The target was an Aip3p/Bud6 N-terminal domain-containing protein from Agaricales.

Target sequence: MYSGYDTNPGGYDASPVTPSRSPSNSIGSQNSGGWNAPGYRASMPQGDVPNAVHKLLESTKRLQDILQEWSLGRADEVEVSDVYVQIGTEFNAIITAFAYHQIDLSDIHSVPQEMRTVLEQCLAEEPSPEALAQFMPELKTILIKLLRGLQTRQDTWQARTSMAASNSPRNSR

Starting minibinder sequence: QESLSKEFLEEVREEIEEFLDLLKELKGSLSKRRYETMLEVARELDAALKSGNNFPLFEFSFDQLRFLLFLLRRLKKKLKK

Predicted complex (target, then binder):
Amino acid sequence: MYSGYDTNPGGYDASPVTPSRSPSNSIGSQNSGGWNAPGYRASMPQGDVPNAVHKLLESTKRLQDILQEWSLGRADEVEVSDVYVQIGTEFNAIITAFAYHQIDLSDIHSVPQEMRTVLEQCLAEEPSPEALAQFMPELKTILIKLLRGLQTRQDTWQARTSMAASNSPRNSR
Amino acid sequence: QESLSKEFLEEVREEIEEFLDLLKELKGSLSKRRYETMLEVARELDAALKSGNNFPLFEFSFDQLRFLLFLLRRLKKKLKK
């Protein structure tokens, strides 16, 4: 289970080594410019990106589950928002890693807004399974678009980091 | 590199301010954990703006804030009944 990673309370920044551990070196422009290598490259998302994508996948399932609880009157709108916020945080971390490798995300750029719009429309209804059924197909389409776009980028990222690793015995690049 | 217009950035700032005002107004109606989670969303977005914004973080962080603002407006409306 991911209990020790950031399963601590959703609002709790159970921070991995912390975002502020990076010694903000502008040497980070290295790859296009040798930059975005924040100084603790060992915890660079290079090894974490597949896990981060997996966590996002789990969170999208949790979103669907919490929406079902909402439709049954067992969860409120704020509990749904906790999951949406978690998804956003996980997505932003992945995007930052991809931006470091100059990986283009333009085809999924609209996904955060598309997801928000569907959720707002759904939550504006009175909670019921029928209300949820109106919006769940569109939400699933958006989630599939997101996850497939990320998988493609993960494959690109993996190829680039594998090429760098094969040139470096330490993968310390 | 971010092609964000001056008008859009000002809209983001205005929505952050509205969100923080409403969050403060509704603090007593939220659990401590929920209040702190929502506050952190605003802090992360504000930090992105001040640093010249981190494009990936800025994109989803604004949608997080807008979603939470939608919910706070609904909560306020319910409490006035």

All structures and outcomes here were predicted computationally, and none has been tested in the lab.

## Phe60Ile

The first substitution, Phe60Ile in the binder's third helix, gave a predicted gain. Phenylalanine had rested against the target's Tyr84, Gly88, Phe91 and Pro112. Isoleucine exchanged Tyr84 for Asn92 and kept the rest, suggesting that a compact, branched hydrophobe suited this patch. Nearby, binder Leu57 reached target Ile95, while binder Ser61 lost its hydrogen bond to target Asn92. This mutant became the baseline.

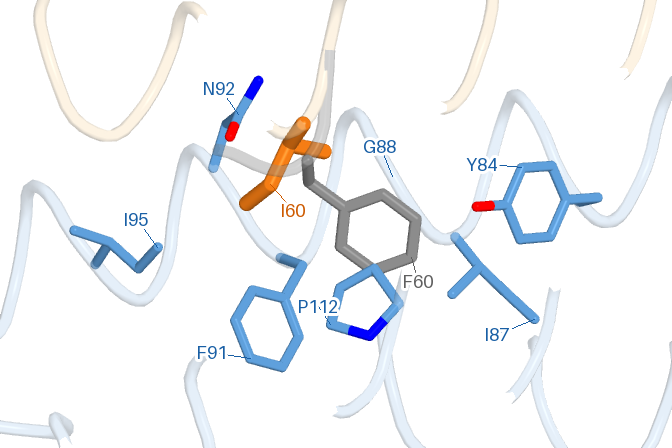
Phe60Ile, with the old side chain in gray, the new one in orange and target residues, including Gly88, Phe91 and Pro112, in blue. Only one of the repeated predictions is pictured each time, with dashes for its possible hydrogen bonds; a bond that most other predictions lack is treated as absent in the text.

## Asp63Glu + Phe67Ser + Arg74Tyr

The calculation strongly disfavored Asp63Glu + Phe67Ser + Arg74Tyr, all in helix 3. Glu63 preserved the salt bridge to target Arg116. Phe67, however, had covered the target's Ser81, Tyr84, Arg116, Leu119, Glu120 and Leu123, and the small serine reached only Tyr84 and Arg116. Tyr74 also gave up a salt bridge to target Glu77. Lost packing and lost charge pairing could both have contributed.

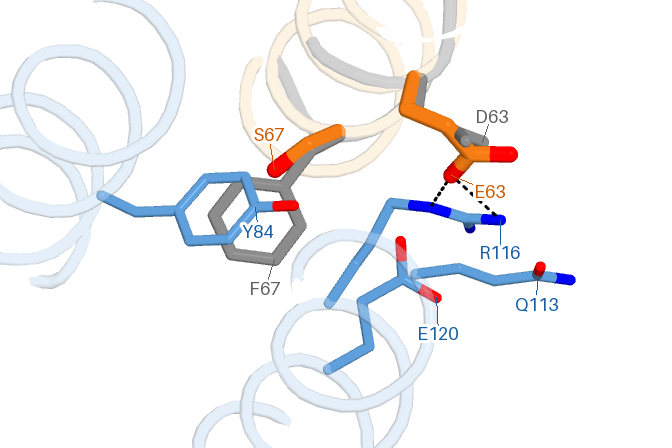
Phe67Ser and Asp63Glu beside target Tyr84, Gln113, Arg116 and Glu120, with the old binder overlaid on the new pose.

## Arg74Tyr

On its own, Arg74Tyr produced a predicted loss. Arginine had paired with target Glu77 and hydrogen-bonded to the backbone of target Leu123, whereas the neutral ring simply lay against Glu77. The setback was smaller than the triple mutant's, implying that one or both of the other substitutions had added to that loss.

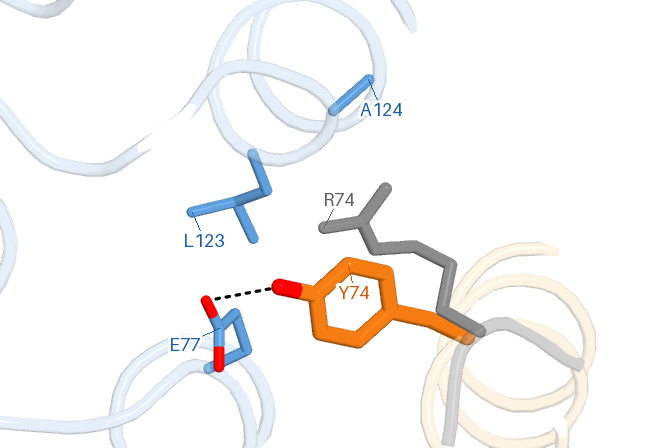
Arg74Tyr near target Glu77, Leu123 and Ala124.

## Ile60Leu + Leu68Phe + Leu71Thr

Ile60Leu + Leu68Phe + Leu71Thr, again along helix 3, was disfavored by the calculation. Leu60 lost isoleucine's contacts with target Gly88 and Phe91, although Phe68 added target Ser81 and Thr71 added target Val78. A poorer fit at position 60 was plausible, but the whole binder also moved, so no single substitution could be blamed.

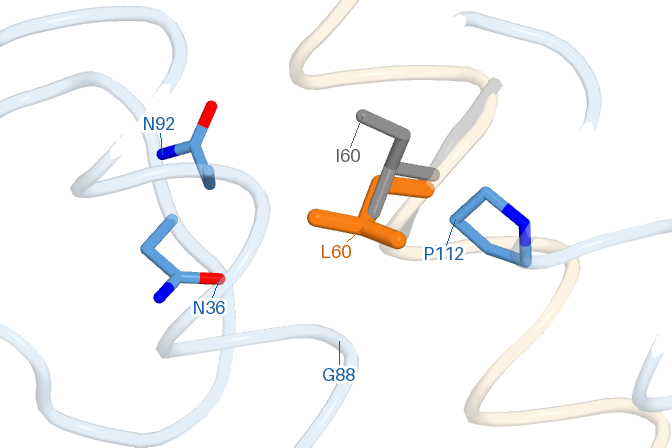
Ile60Leu near target Gly88, Asn92 and Pro112, with the old binder superimposed on the new pose.

## Phe67Leu

The calculation favored Phe67Leu. From the middle of helix 3, leucine still touched the target's Ser81, Tyr84, Arg116 and Leu119, but no longer Glu120 or Leu123. The binder's Phe70 and Arg74 now met target Ala124, though Arg74 lost its salt bridge. A smaller hydrophobe may have let this stretch settle more comfortably against the target. Leu67 joined Ile60 in the baseline.

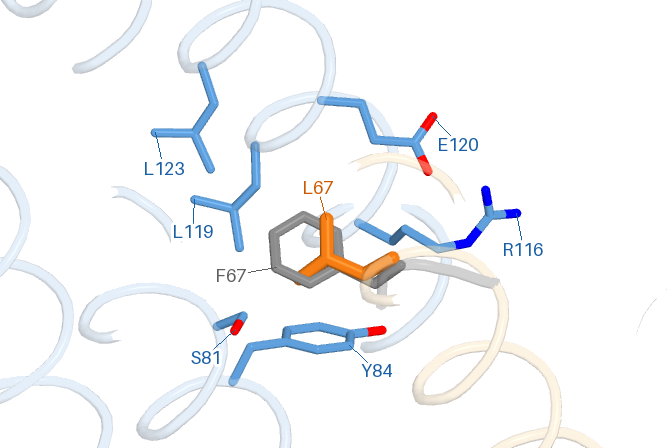
Phe67Leu among target Ser81, Tyr84, Arg116, Leu119, Glu120 and Leu123.

## Leu68His

Leu68His, one position along, brought a large predicted loss. Histidine retained leucine's contact with target Val85 and added a hydrogen bond to target Ser81, while binder Leu67 lost touch with target Leu119. Burying a polar ring against valine probably cost more than the new bond returned.

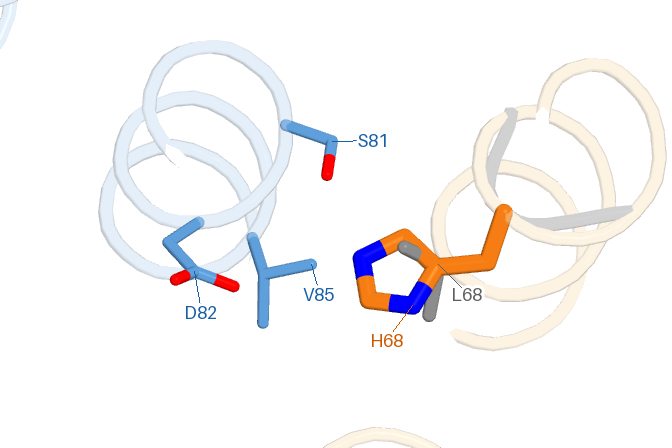
Leu68His beside target Ser81, Asp82 and Val85.

## Gln64Leu + Leu71Met + Arg74Val

Combining Gln64Leu + Leu71Met + Arg74Val in helix 3 led to a steep predicted loss. Leu64 could not reproduce glutamine's hydrogen bonds to the target's Thr89 and Val85 backbone. The short Val74 let go of target Leu123 and Ala124 and only grazed Glu77. Met71 extended to target Ser81 and Leu123, but the added packing evidently did not compensate.

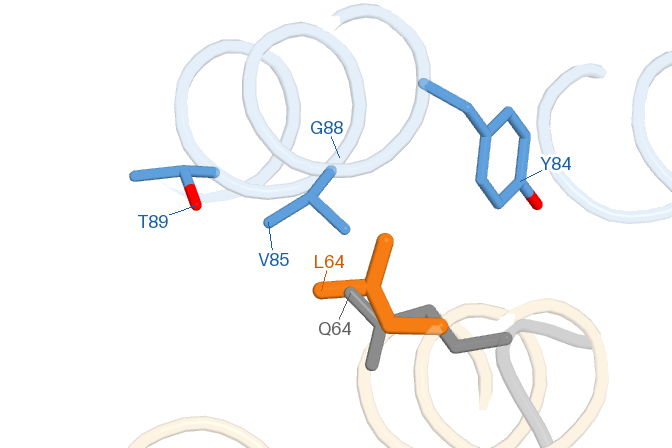
Gln64Leu with target Tyr84, Val85, Gly88 and Thr89.

## Gln64Leu

Gln64Leu alone was strongly disfavored by the calculation. Leucine nestled against the target's Tyr84, Val85 and Gly88, but the hydrogen bonds to Val85 and Thr89 were again missing. This substitution was therefore enough for a large loss, suggesting that glutamine's amide served as a polar anchor among hydrophobic neighbors.

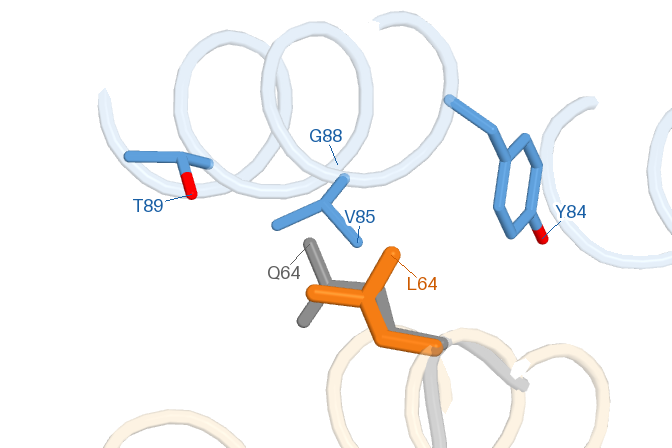
Gln64Leu facing target Tyr84, Val85, Gly88 and Thr89, with the old binder overlaid on the new pose.

## Arg66Trp

A large predicted loss followed from Arg66Trp in helix 3. The binder's arginine had leaned against target Arg116 despite their shared positive charge. Tryptophan kept that contact and removed the apparent repulsion, so the contacts did not explain the result.

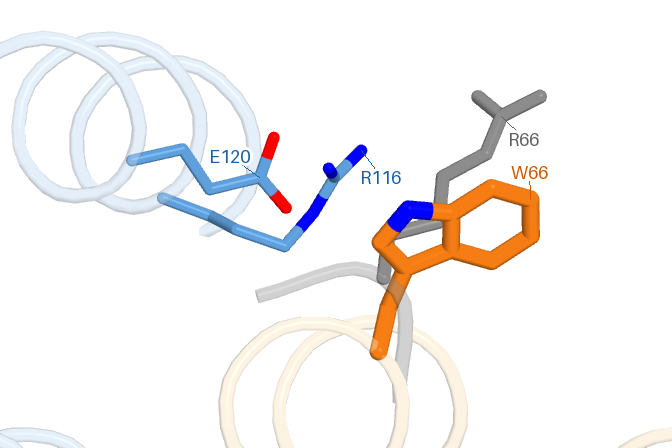
Arg66Trp near target Arg116 and Glu120.

## Glu44Thr + Leu57Gln + Phe58Val

Glu44Thr + Leu57Gln + Phe58Val, spanning helices 2 and 3, yielded a predicted gain. In the baseline, Leu57 had only brushed the target's Asn92 and Thr96. Glutamine made fuller contact with Asn92, a reasonable partner for its amide, and binder Arg74 recovered its salt bridge to target Glu77.

Positions 44 and 58 had no lasting contact with the target before or after, though they might have influenced the binder's own fold. The credit could not be divided, and all three substitutions entered the baseline.

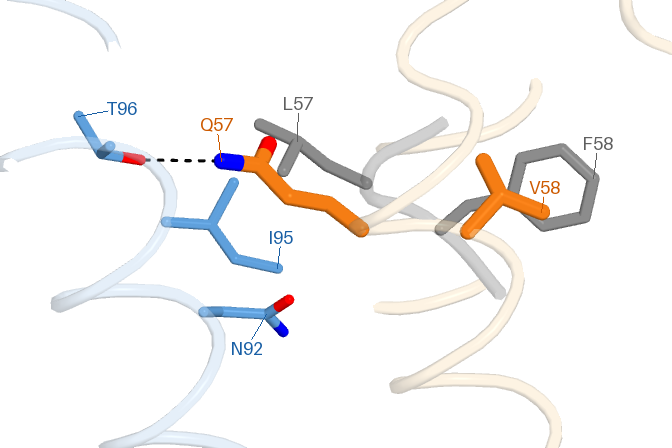
Leu57Gln and Phe58Val with target Asn92, Ile95 and Thr96.

## Thr37Arg

Thr37Arg, in helix 2, left the prediction essentially unchanged. Threonine had scarcely reached target Asp82, and arginine formed a salt bridge with it, while binder Pro56 lost contact with target Ile95. Charge pairs compete with water, which may explain why this one added so little. The baseline kept Thr37.

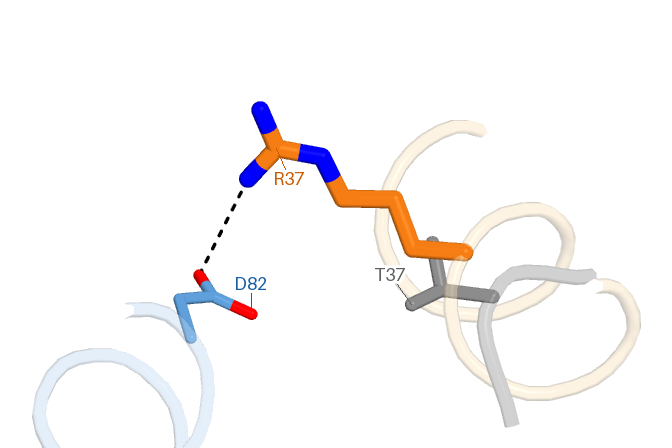
Thr37Arg beside target Asp82.

## Leu67Gln

With Leu67Gln, the result was a predicted loss. Glutamine hydrogen-bonded to target Ser81 but gave up leucine's contact with target Leu119. New hydrogen bonds from binder Gln57 and Ser61 to target Asn92 came alongside lost packing elsewhere. Together with the earlier variants, this pointed to a preference for a medium-sized hydrophobe at position 67.

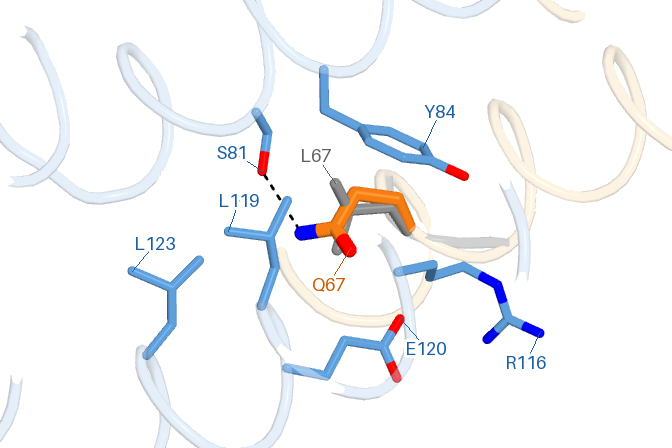
Leu67Gln among target Ser81, Tyr84, Arg116 and Leu119, with the old binder superimposed on the new pose.

## Ile60Met + Arg66Glu + Leu71Gln

The mutant Ile60Met + Arg66Glu + Leu71Gln was heavily disfavored by the calculation. Met60 lost the target's Phe91 and Pro112. Glu66 formed a salt bridge with target Arg116 but also sat near the negative charge of target Glu120. Gln71 added hydrogen bonds to the target's Ser81 and Glu77 backbone. The binder settled into a different position as well, leaving the individual effects unresolved.

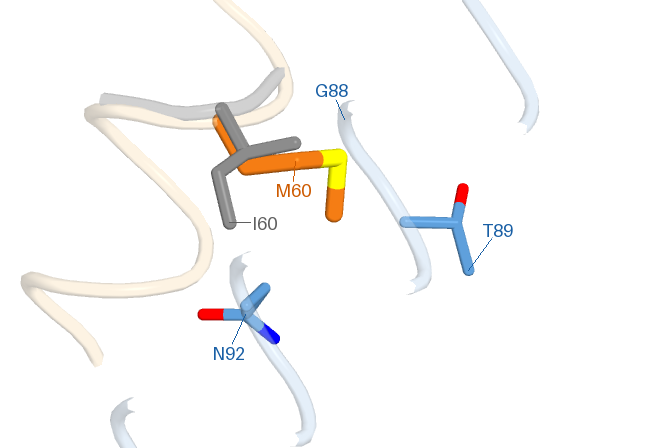
Ile60Met near target Gly88, Thr89 and Asn92, with the old binder overlaid on the new pose.

## Leu39Met

The calculation was indifferent to Leu39Met in helix 2. Neither side chain consistently touched the target, so this conservative exchange had little obvious way to affect the interface. It was not carried forward.

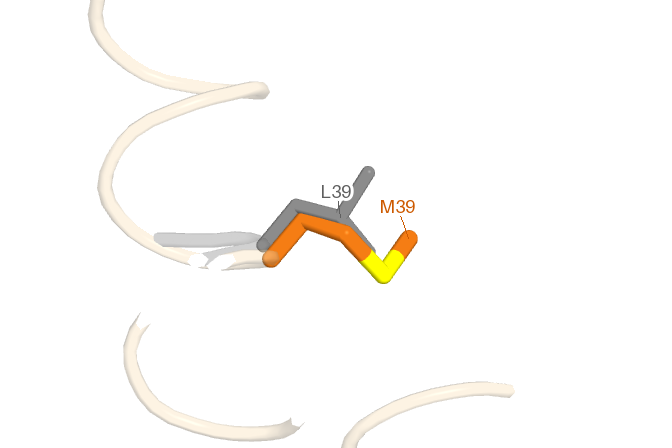
Leu39Met, with no target residue near enough to show.

## Pro56Gln + Gln57His + Asp63Tyr

Pro56Gln + Gln57His + Asp63Tyr, in the early turns of helix 3, came out about level with the baseline. Gln56 kept target Ile95 but lost His109. His57 added hydrogen bonds to the target's Thr96 and Asn92 backbone, while Tyr63 traded the salt bridge with target Arg116 for contact with Pro112. These effects may have canceled, and the baseline stood.

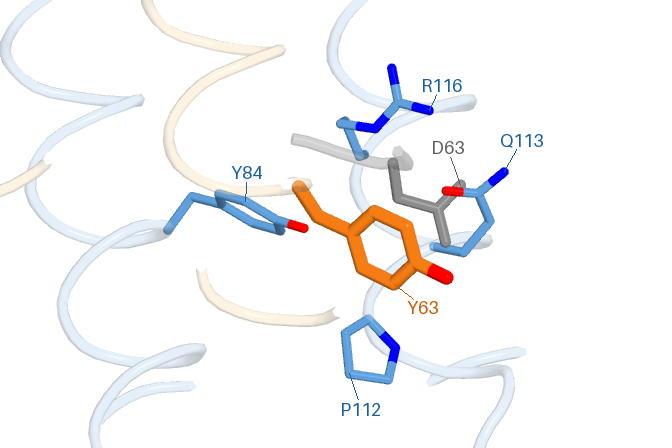
Asp63Tyr among target Tyr84, Pro112, Gln113 and Arg116.

## Ala48Asn

Ala48Asn made no appreciable predicted difference. This helix 2 position did not engage the target with either side chain, although binder Pro56 again slipped off target Ile95. Alanine was retained.

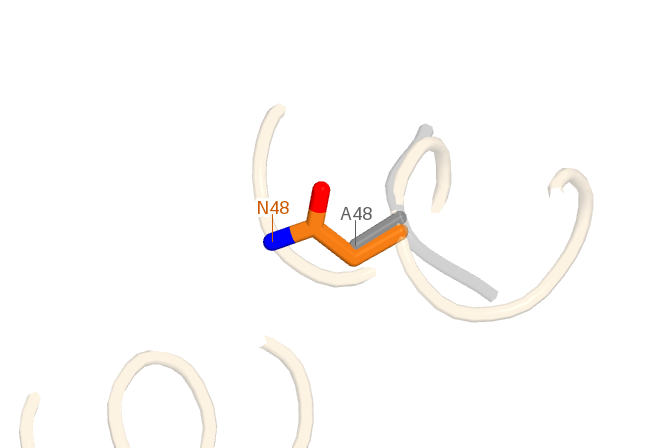
Ala48Asn, with no target residue close enough to appear.

## The final design

The best design combined Glu44Thr + Leu57Gln + Phe58Val + Phe60Ile + Phe67Leu. It showed a large predicted gain over the start, and its interface was modeled with confidence.

Final sequence: QESLSKEFLEEVREEIEEFLDLLKELKGSLSKRRYETMLEVARTLDAALKSGNNFPQVEISFDQLRLLLFLLRRLKKKLKK

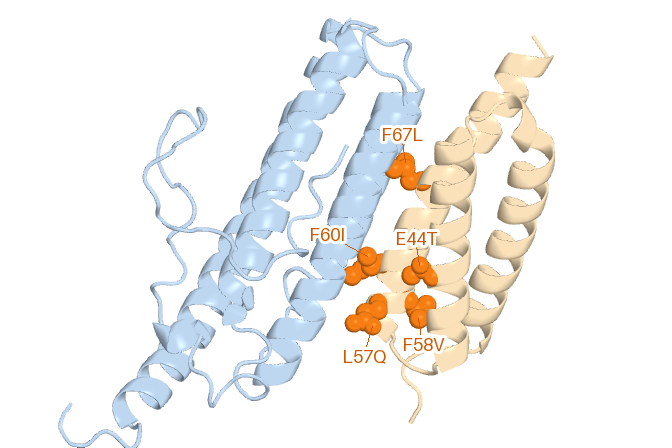
The final complex, with the target in pale blue, the binder in pale orange and side chains that differ from the start as orange spheres.

## What the target wanted

The predictions favored an interface carried by binder helix 3, with medium-sized hydrophobes at its center: Ile60 against target Gly88, Phe91 and Pro112, Leu67 against target Tyr84 and Leu119, and Leu68 against target Val85. At positions 60 and 67, these outperformed the larger phenylalanine.

Polar side chains were favored at particular sites: Gln64 for its hydrogen bonds to target Val85 and Thr89, and Arg74 for reaching target Glu77 and the Leu123 backbone. Around them, the binder's Arg33, Arg34 and Lys78 paired with the target's acidic Asp82, Asp76 and Glu77, respectively, though those binder positions were never varied.

The calculations argued against histidine at 68, glutamine at 67, leucine at 64, tryptophan at 66 and tyrosine at 74. Extra hydrogen bonds or salt bridges were no reliable route to a predicted gain, especially where they replaced a well-fitted hydrophobic side chain.